# Substitutions in an antibody Fv against a cytochrome c domain-containing protein

The target is a cytochrome c domain-containing protein from Bacteroidota: MFFGFNSAPPKVPDARQVKKSADAVRAGTKIYLDKCQICHDAQDIDMRKKSYTQMMPMLASMVDMEKLSKKEIDQVAAYVYSVSKK

The starting Fv, numbered sequentially along each chain, is: VH: EVQLVESGGGLVQPGGSLRLSCAASGFTFSFYDMHWVRQAPGKGLEWVASIDPDVGDTSYADSVKGRFTISADTSKNTAYLQMNSLRAEDTAVYYCARGFPLSIEGLLLLYWGQGTLVTVSS VL: DIQMTQSPSSLSASVGDRVTITCRASQSISDDLAWYQQKPGKAPKLLIYSASSLFSGVPSRFSGSRSGTDFTLTISSLQPEDFATYYCQQDRNGLVTFGQGTKVEIK

Computed backbone of the complex, before any changes:
Amino acid sequence: MFFGFNSAPPKVPDARQVKKSADAVRAGTKIYLDKCQICHDAQDIDMRKKSYTQMMPMLASMVDMEKLSKKEIDQVAAYVYSVSKK
Amino acid sequence: EVQLVESGGGLVQPGGSLRLSCAASGFTFSFYDMHWVRQAPGKGLEWVASIDPDVGDTSYADSVKGRFTISADTSKNTAYLQMNSLRAEDTAVYYCARGFPLSIEGLLLLYWGQGTLVTVSS
Amino acid sequence: DIQMTQSPSSLSASVGDRVTITCRASQSISDDLAWYQQKPGKAPKLLIYSASSLFSGVPSRFSGSRSGTDFTLTISSLQPEDFATYYCQQDRNGLVTFGQGTKVEIK
Repeated sequence: MFFGFNSAPPKVPDARQVKKSADAVRAGTKIYLDKCQICHDAQDIDMRKKSYTQMMPMLASMVDMEKLSKKEIDQVAAYVYSVSKK
Repeated sequence: EVQLVESGGGLVQPGGSLRLSCAASGFTFSFYDMHWVRQAPGKGLEWVASIDPDVGDTSYADSVKGRFTISADTSKNTAYLQMNSLRAEDTAVYYCARGFPLSIEGLLLLYWGQGTLVTVSS
Repeated sequence: DIQMTQSPSSLSASVGDRVTITCRASQSISDDLAWYQQKPGKAPKLLIYSASSLFSGVPSRFSGSRSGTDFTLTISSLQPEDFATYYCQQDRNGLVTFGQGTKVEIK
């Protein structure tokens, strides 16, 4: 009855929380290329033309679908932030 | 599945013209930069031109400026390379490639077509 | 313009050898460098991106490193399928630049 409705969604950092280090971006790029970009739906994402905040809902969906850990989520978020529109 | 298929190569005389096509599928065409990269027989890779299909921004290597024009038709998911005033040194296999962002200024050419041969000879 | 100076232009090696290929950028490009492998009659294939990150499905005998503006591709134990030409690539300011290539041949 309340299953799924009361589940906390995977937490995706907002733009202020996102890790910006080169190491986090590099790790996140690898996770994205290995797990996310090979999906058919990932081919329809225009990260260069959306702000990170606009990308957050799609990122949340992708990290949940790929069952990423908290560390991996922080790293993929760093990558998406690094390529998104500023 | 991302696919890129080049066509339009052939034999042409110096001073002639040729138009290459790169038919794209498996992704939203306007979301990604498209590139032409050429390779002369026995030589290395040389970038030729790039286009952002959404806004139409272009860039060219110095060796082709004023002679080559890159364009895109988003309704046909196709990029083009119009080559005018062809010279013997333009003889090459021409590849199209799709960009993938590494950073705002970074680029990764992850997807390539099979190439189409252009021979400029009298 | 950023120039990429790749060396050596060719080398001969035997299966099992350790092979090292170098690219030098004429100015700082941070880690924005990729390595590609190309076999005759085929389009290039990505090996390494961001200077040192191994692309999915690429064997672990390939590695990349950076020291300042010097970038190195290493094959720790050369295999028969590794005889190919290797290119480094960067882009900055909307211009894409490849190194001249390194042909790895059978000794």

All structures and binding effects here are computed, and are best read as plausible guesses rather than measurements.

## 1. VH 107 and VL 95

The starting Fv has no reliable pose. If L to E at VH position 107 and L to R at VL position 95, both in CDR3 loops, are the only differences, does predicted binding remain the same?

No, it increases, and this variant becomes the parent sequence. E107 forms a salt bridge with target R48, plausibly anchoring its loop, while R95 makes no lasting contact.

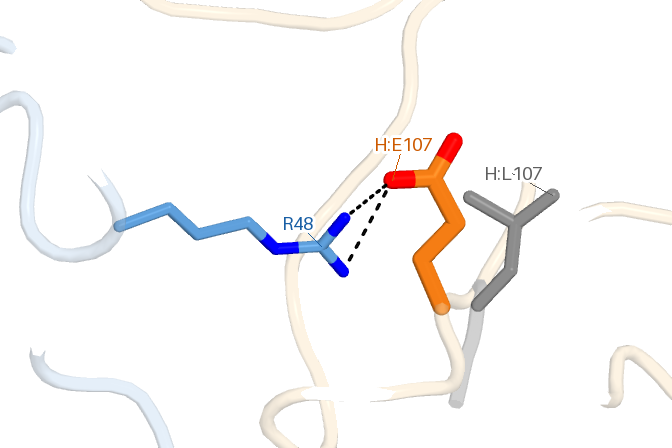
L to E at VH position 107 beside target R48, with the old side chain gray, the new one orange and target residues blue. These views use one predicted model apiece and draw its polar contacts as dashes; the discussion ignores those that don't recur across predictions.

## 2. VH 32 and VL 31

In the CDR1 loops, VH Y32 hydrogen-bonds to the backbone of target Q43, and VL D31 pairs with target R26. Do Y to L at VH position 32 and D to K at VL position 31 increase predicted binding, decrease it or leave it unchanged?

They decrease it, so the parent sequence stays. L32 rests against target I45 and D46, and K31 finds no partner. Trading two polar interactions for packing probably costs more than new VH backbone bonds to target D44 recover.

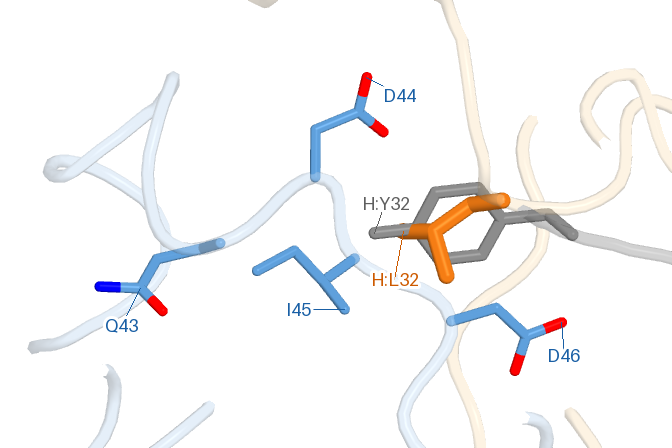
Y to L at VH position 32, with target Q43, D44, I45 and D46.

## 3. VH 98 and 100

In VH CDR3, R98 has no stable contact, while F100 lies against target Y32, L33 and Y79. R to T at position 98 and F to Y at position 100: keep or toss?

Toss; predicted binding worsens greatly. No reliable pose remains, so contacts cannot show which substitution is responsible.

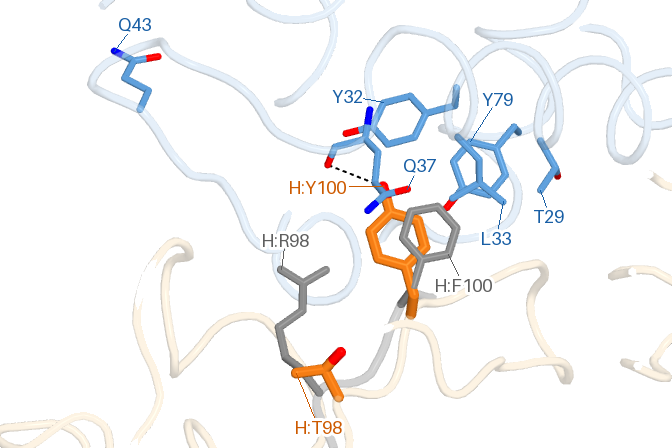
F to Y at VH position 100 and R to T at 98, with target Y32, L33, Q43 and Y79.

## 4. VH 103 and 107

VH S103 grazes target S82 and V83, and E107 pairs with target R48. Do S to Y at position 103 and E to M at position 107 help or harm?

They harm predicted binding, and the pose becomes uncertain. Methionine cannot form the salt bridge, though the bulky tyrosine may also contribute.

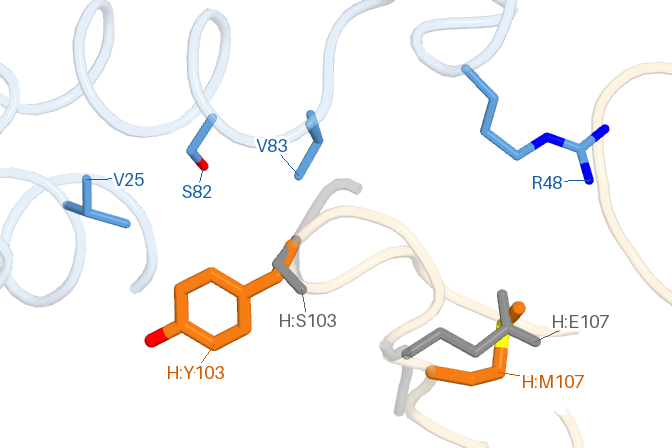
S to Y at VH position 103 and E to M at 107, with target R48, S82 and V83.

## 5. VH 32 and 106

VH Y32 bonds to target Q43's backbone, while G106 in CDR3 has no regular partner. Is it true that Y to V at position 32 and G to W at position 106 leave predicted binding unaffected?

No, it drops. Neither new residue holds a contact, and VH P101 stops packing against target V83. Like leucine, valine lacks a hydrogen-bonding side chain, which may matter at position 32.

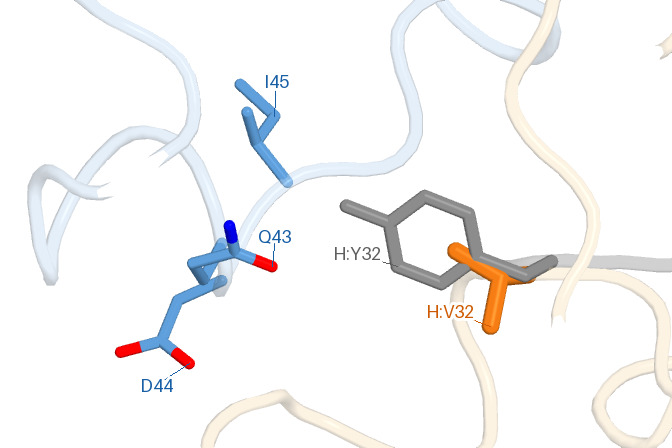
Y to V at VH position 32, with target Q43, D44 and I45.

## 6. VH 104 and VL 49

VH I104 shares a backbone hydrogen bond with target S82, and VL framework residue Y49 covers target T29 and L33. With I to L at VH position 104 and Y to N at VL position 49, does predicted binding remain the same?

No, it decreases. L104 loses that bond and only skims the target's C-terminal residues, while the smaller N49 just brushes T29 and L33. Either loss could explain the decline.

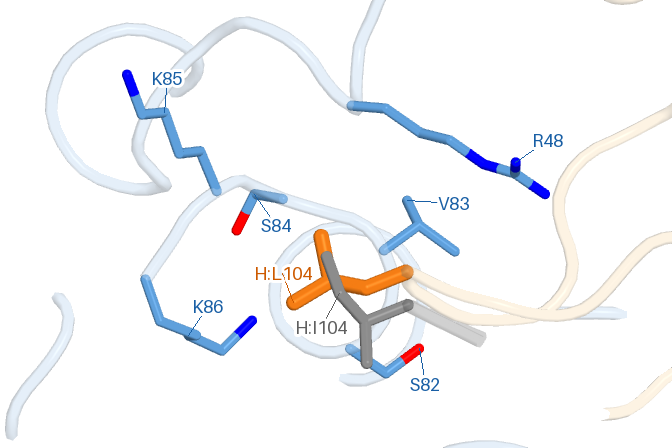
I to L at VH position 104, with target R48 and S82 through K86.

## 7. VH 100 and 104

VH F100 sits against target Y32, L33 and Y79, and I104 bonds to target S82. How would you classify predicted binding after F to W at position 100 and I to R at position 104?

Increased, making this the parent sequence. W100 packs against target Y32, L33 and H40 and hydrogen-bonds to Y79. R104 keeps the S82 bond, adds bonds to the target's Y81 and S84 backbone, and lies along S82, V83 and K86. Arginine probably suits the exposed carbonyls at this helix end, despite K86's positive charge.

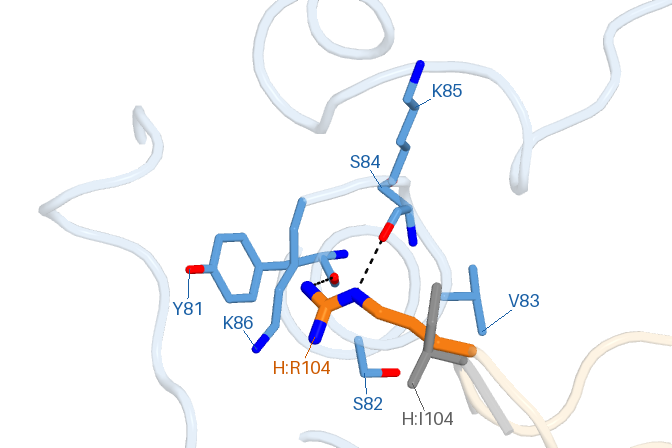
I to R at VH position 104, with target Y81 through K86.

## 8. VH 100 and VL 56

VH W100 packs against the target and bonds to its Y79, while S56 in VL CDR2 grazes target D34. W to F at VH position 100 and S to N at VL position 56: keep or toss?

Either, since predicted binding is about the same; the parent sequence stays. F100 resumes its earlier packing, and N56 brushes target D34 and I38. Tryptophan seems dispensable, suggesting that R104 drives the previous gain.

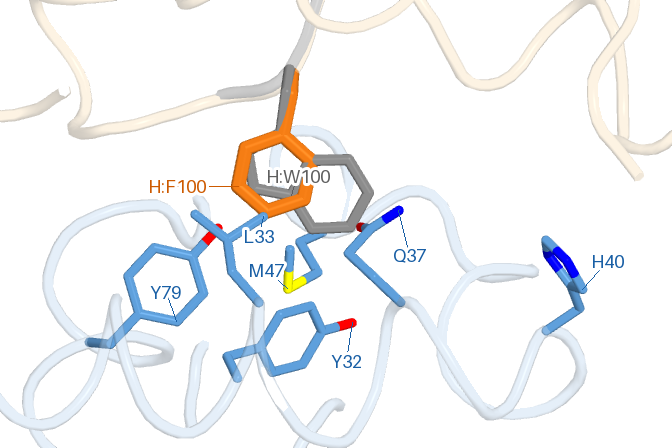
W to F at VH position 100, with target Y32, L33, H40 and Y79.

## 9. VH 52 and 104

D52 in VH CDR2 pairs with target K49, and R104 grips the target's C-terminal backbone. Do D to L at position 52 and R to Y at position 104 help or harm?

They harm predicted binding severely, leaving no dependable pose. Leucine cannot pair with lysine, and tyrosine is unlikely to reproduce arginine's several bonds, but their shares are unknown.

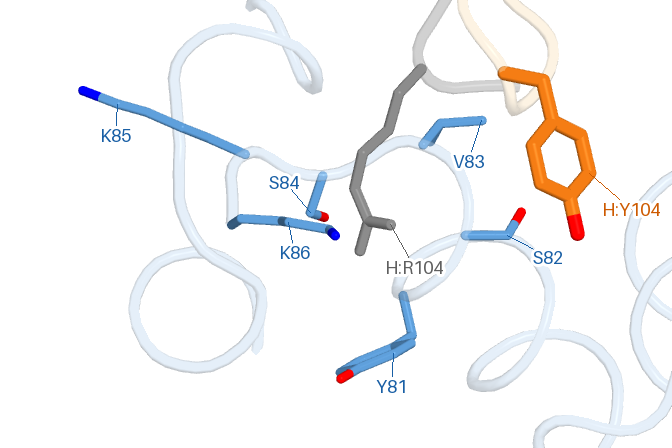
R to Y at VH position 104, laid onto the parent sequence's pose, with target Y81 through K86.

## 10. VH 32 and 100

VH Y32 now hydrogen-bonds to target H40, and W100 to target Y79. Is it true that Y to H at position 32 and W to F at position 100 leave predicted binding unaffected?

No, it rises, and both enter the parent sequence. H32 and the backbone of VH T28 bond to target D44, while F100 packs as before. Since variant 8 includes F100 with little effect, histidine is the likelier cause, apparently suiting this acidic neighbor.

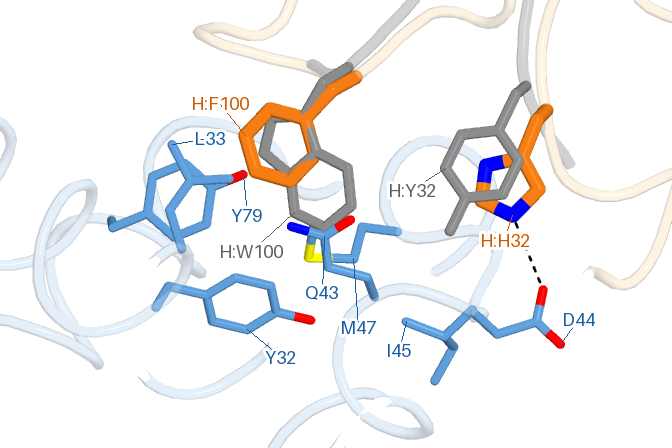
W to F at VH position 100 and Y to H at 32, with target Y32, L33, D44 and Y79.

## 11. VH 28 and 100

T28 in VH CDR1 bonds to target D44 through both backbone and side chain, and F100 meets target Y32, L33 and Y79. With T to K at position 28 and F to H at position 100, does predicted binding remain the same?

No, it decreases. K28 keeps the backbone bond but forms no salt bridge, and VH H32 shifts from target D44 to Q43. H100 bonds to Y79, but its smaller, more polar ring may suit this greasy patch less well.

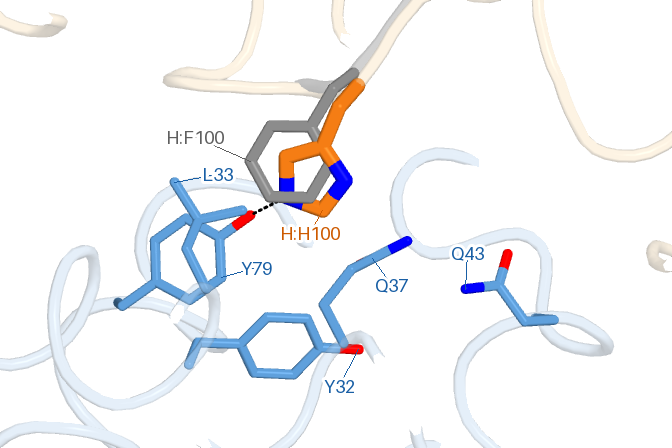
F to H at VH position 100, with target Y32, L33 and Y79.

## 12. VH 52 and 111, VL 49 and 53

VH D52 pairs with target K49, and VH Y111 has no steady partner. VL Y49 covers target T29 and L33, and VL S53 grazes R26. How would you classify predicted binding after D to M at VH position 52, Y to K at VH 111, Y to K at VL 49 and S to T at VL 53?

Greatly decreased, with no trustworthy pose. Removing a salt bridge and placing a charge beside target L33 are both plausible causes.

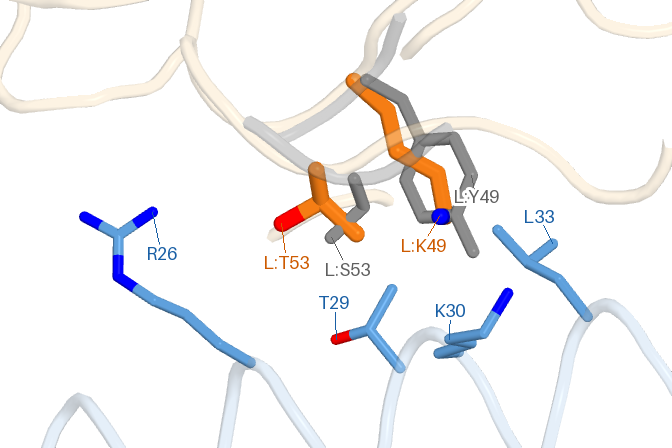
Y to K at VL position 49 and S to T at 53, with target R26, T29, K30 and L33.

## 13. VH 31 and 108, VL 52 and 56

VH F31 lies against target D44, I45 and D46, and VH L108 has no stable contact. VL S52 and S56 graze target R26 and D34, respectively. F to N at VH position 31, L to M at VH 108, S to Y at VL 52 and S to N at VL 56: keep or toss?

Keep; predicted binding improves, and all four join the parent sequence. N31 bonds to D44's backbone and packs against D46, Y52 lies against R26, and M108 and N56 only brush the target. A polar residue beside the acidic loop and a ring against arginine are reasonable explanations, though neither is isolated.

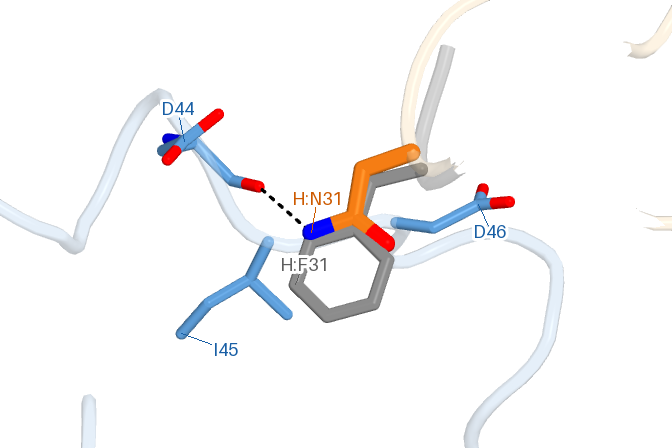
F to N at VH position 31, with target D44, I45 and D46.

## 14. VH 28 and 33

In VH CDR1, T28's backbone bonds to target D44, and D33 pairs with target R48. Do T to I at position 28 and D to S at position 33 help or harm?

Neither, really: predicted binding holds roughly level, and the parent sequence stays. I28 packs against D44, while S33 scarcely reaches R48. Perhaps VH E107 makes a second partner for R48 unnecessary.

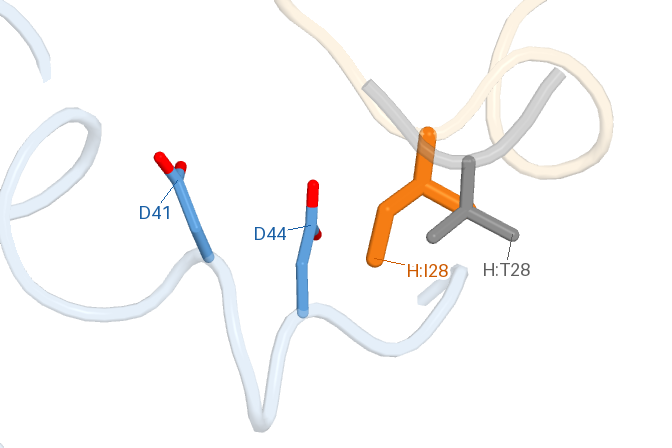
T to I at VH position 28, with target D41 and D44.

## 15. VH 54, 98 and 110, VL 55

VH D54 pairs with target K49, VH L110 grazes target L33, and VH R98 and VL F55 lack lasting contacts. Is it true that D to E at VH position 54, R to M at VH 98, L to V at VH 110 and F to L at VL 55 leave predicted binding unaffected?

No, it drops sharply, and no convincing pose emerges. The contacts do not explain this, since glutamate retains the charge. R98, also replaced in variant 3, might support the CDR3 loop.

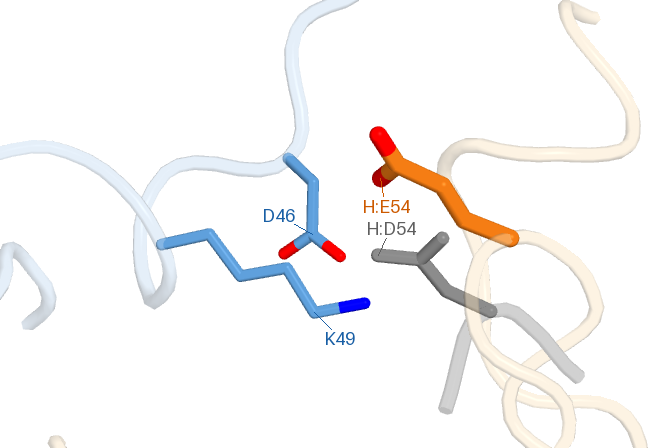
D to E at VH position 54, with target D46 and K49.

## 16. VH 31, 33, 100 and 102

VH N31 bonds to target D44, D33 pairs with target R48, F100 covers the target's hydrophobic patch, and L102 grazes target Y79 and V83. With N to K at position 31, D to W at 33, F to K at 100 and L to W at 102, does predicted binding remain the same?

No, it decreases greatly, and the pose is no longer reliable. Burying lysine at position 100 is a likely cost, and either tryptophan could crowd the interface.

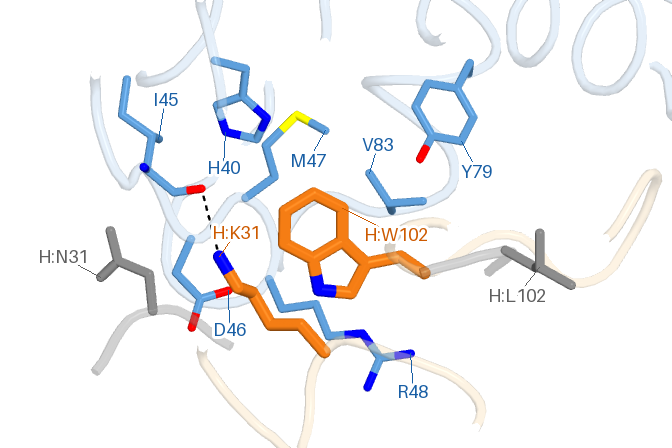
L to W at VH position 102 and N to K at 31, with target D44, D46, Y79 and V83 among the residues drawn in the surrounding region.

## What this target wants

Variant 13 is the best overall, predicted to bind far better than the start, with a moderately confident interface: VH: EVQLVESGGGLVQPGGSLRLSCAASGFTFSNHDMHWVRQAPGKGLEWVASIDPDVGDTSYADSVKGRFTISADTSKNTAYLQMNSLRAEDTAVYYCARGFPLSREGEMLLYWGQGTLVTVSS VL: DIQMTQSPSSLSASVGDRVTITCRASQSISDDLAWYQQKPGKAPKLLIYSAYSLFNGVPSRFSGSRSGTDFTLTISSLQPEDFATYYCQQDRNGRVTFGQGTKVEIK

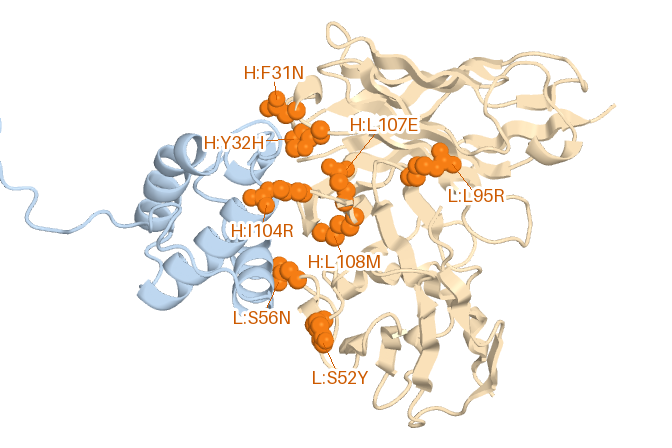
The final complex, with the target pale blue, the binder pale orange and side chains that differ from the start as orange spheres.

The predictions favor acidic side chains facing the target's basic residues: VH E107 for R48, VH D52 and D54 for K49, and VL D31 for R26. They favor F or W at VH 100 against target Y32, L33 and Y79, and tyrosines at VL 49 and 52 against the helix spanning target R26 to L33. Hydrogen-bonding N31 and H32 in VH suit target D44, and VH R104 suits the target's C-terminal backbone.

Although substitutions are only tested in groups, the predictions argue against aliphatic residues at VH 32, positive charge at VH 100, and replacing VH R98 or VL Y49. They also discourage removing the charges at VH 52, 104 and 107 or VL 31, whereas VH 28 and 33 appear more tolerant.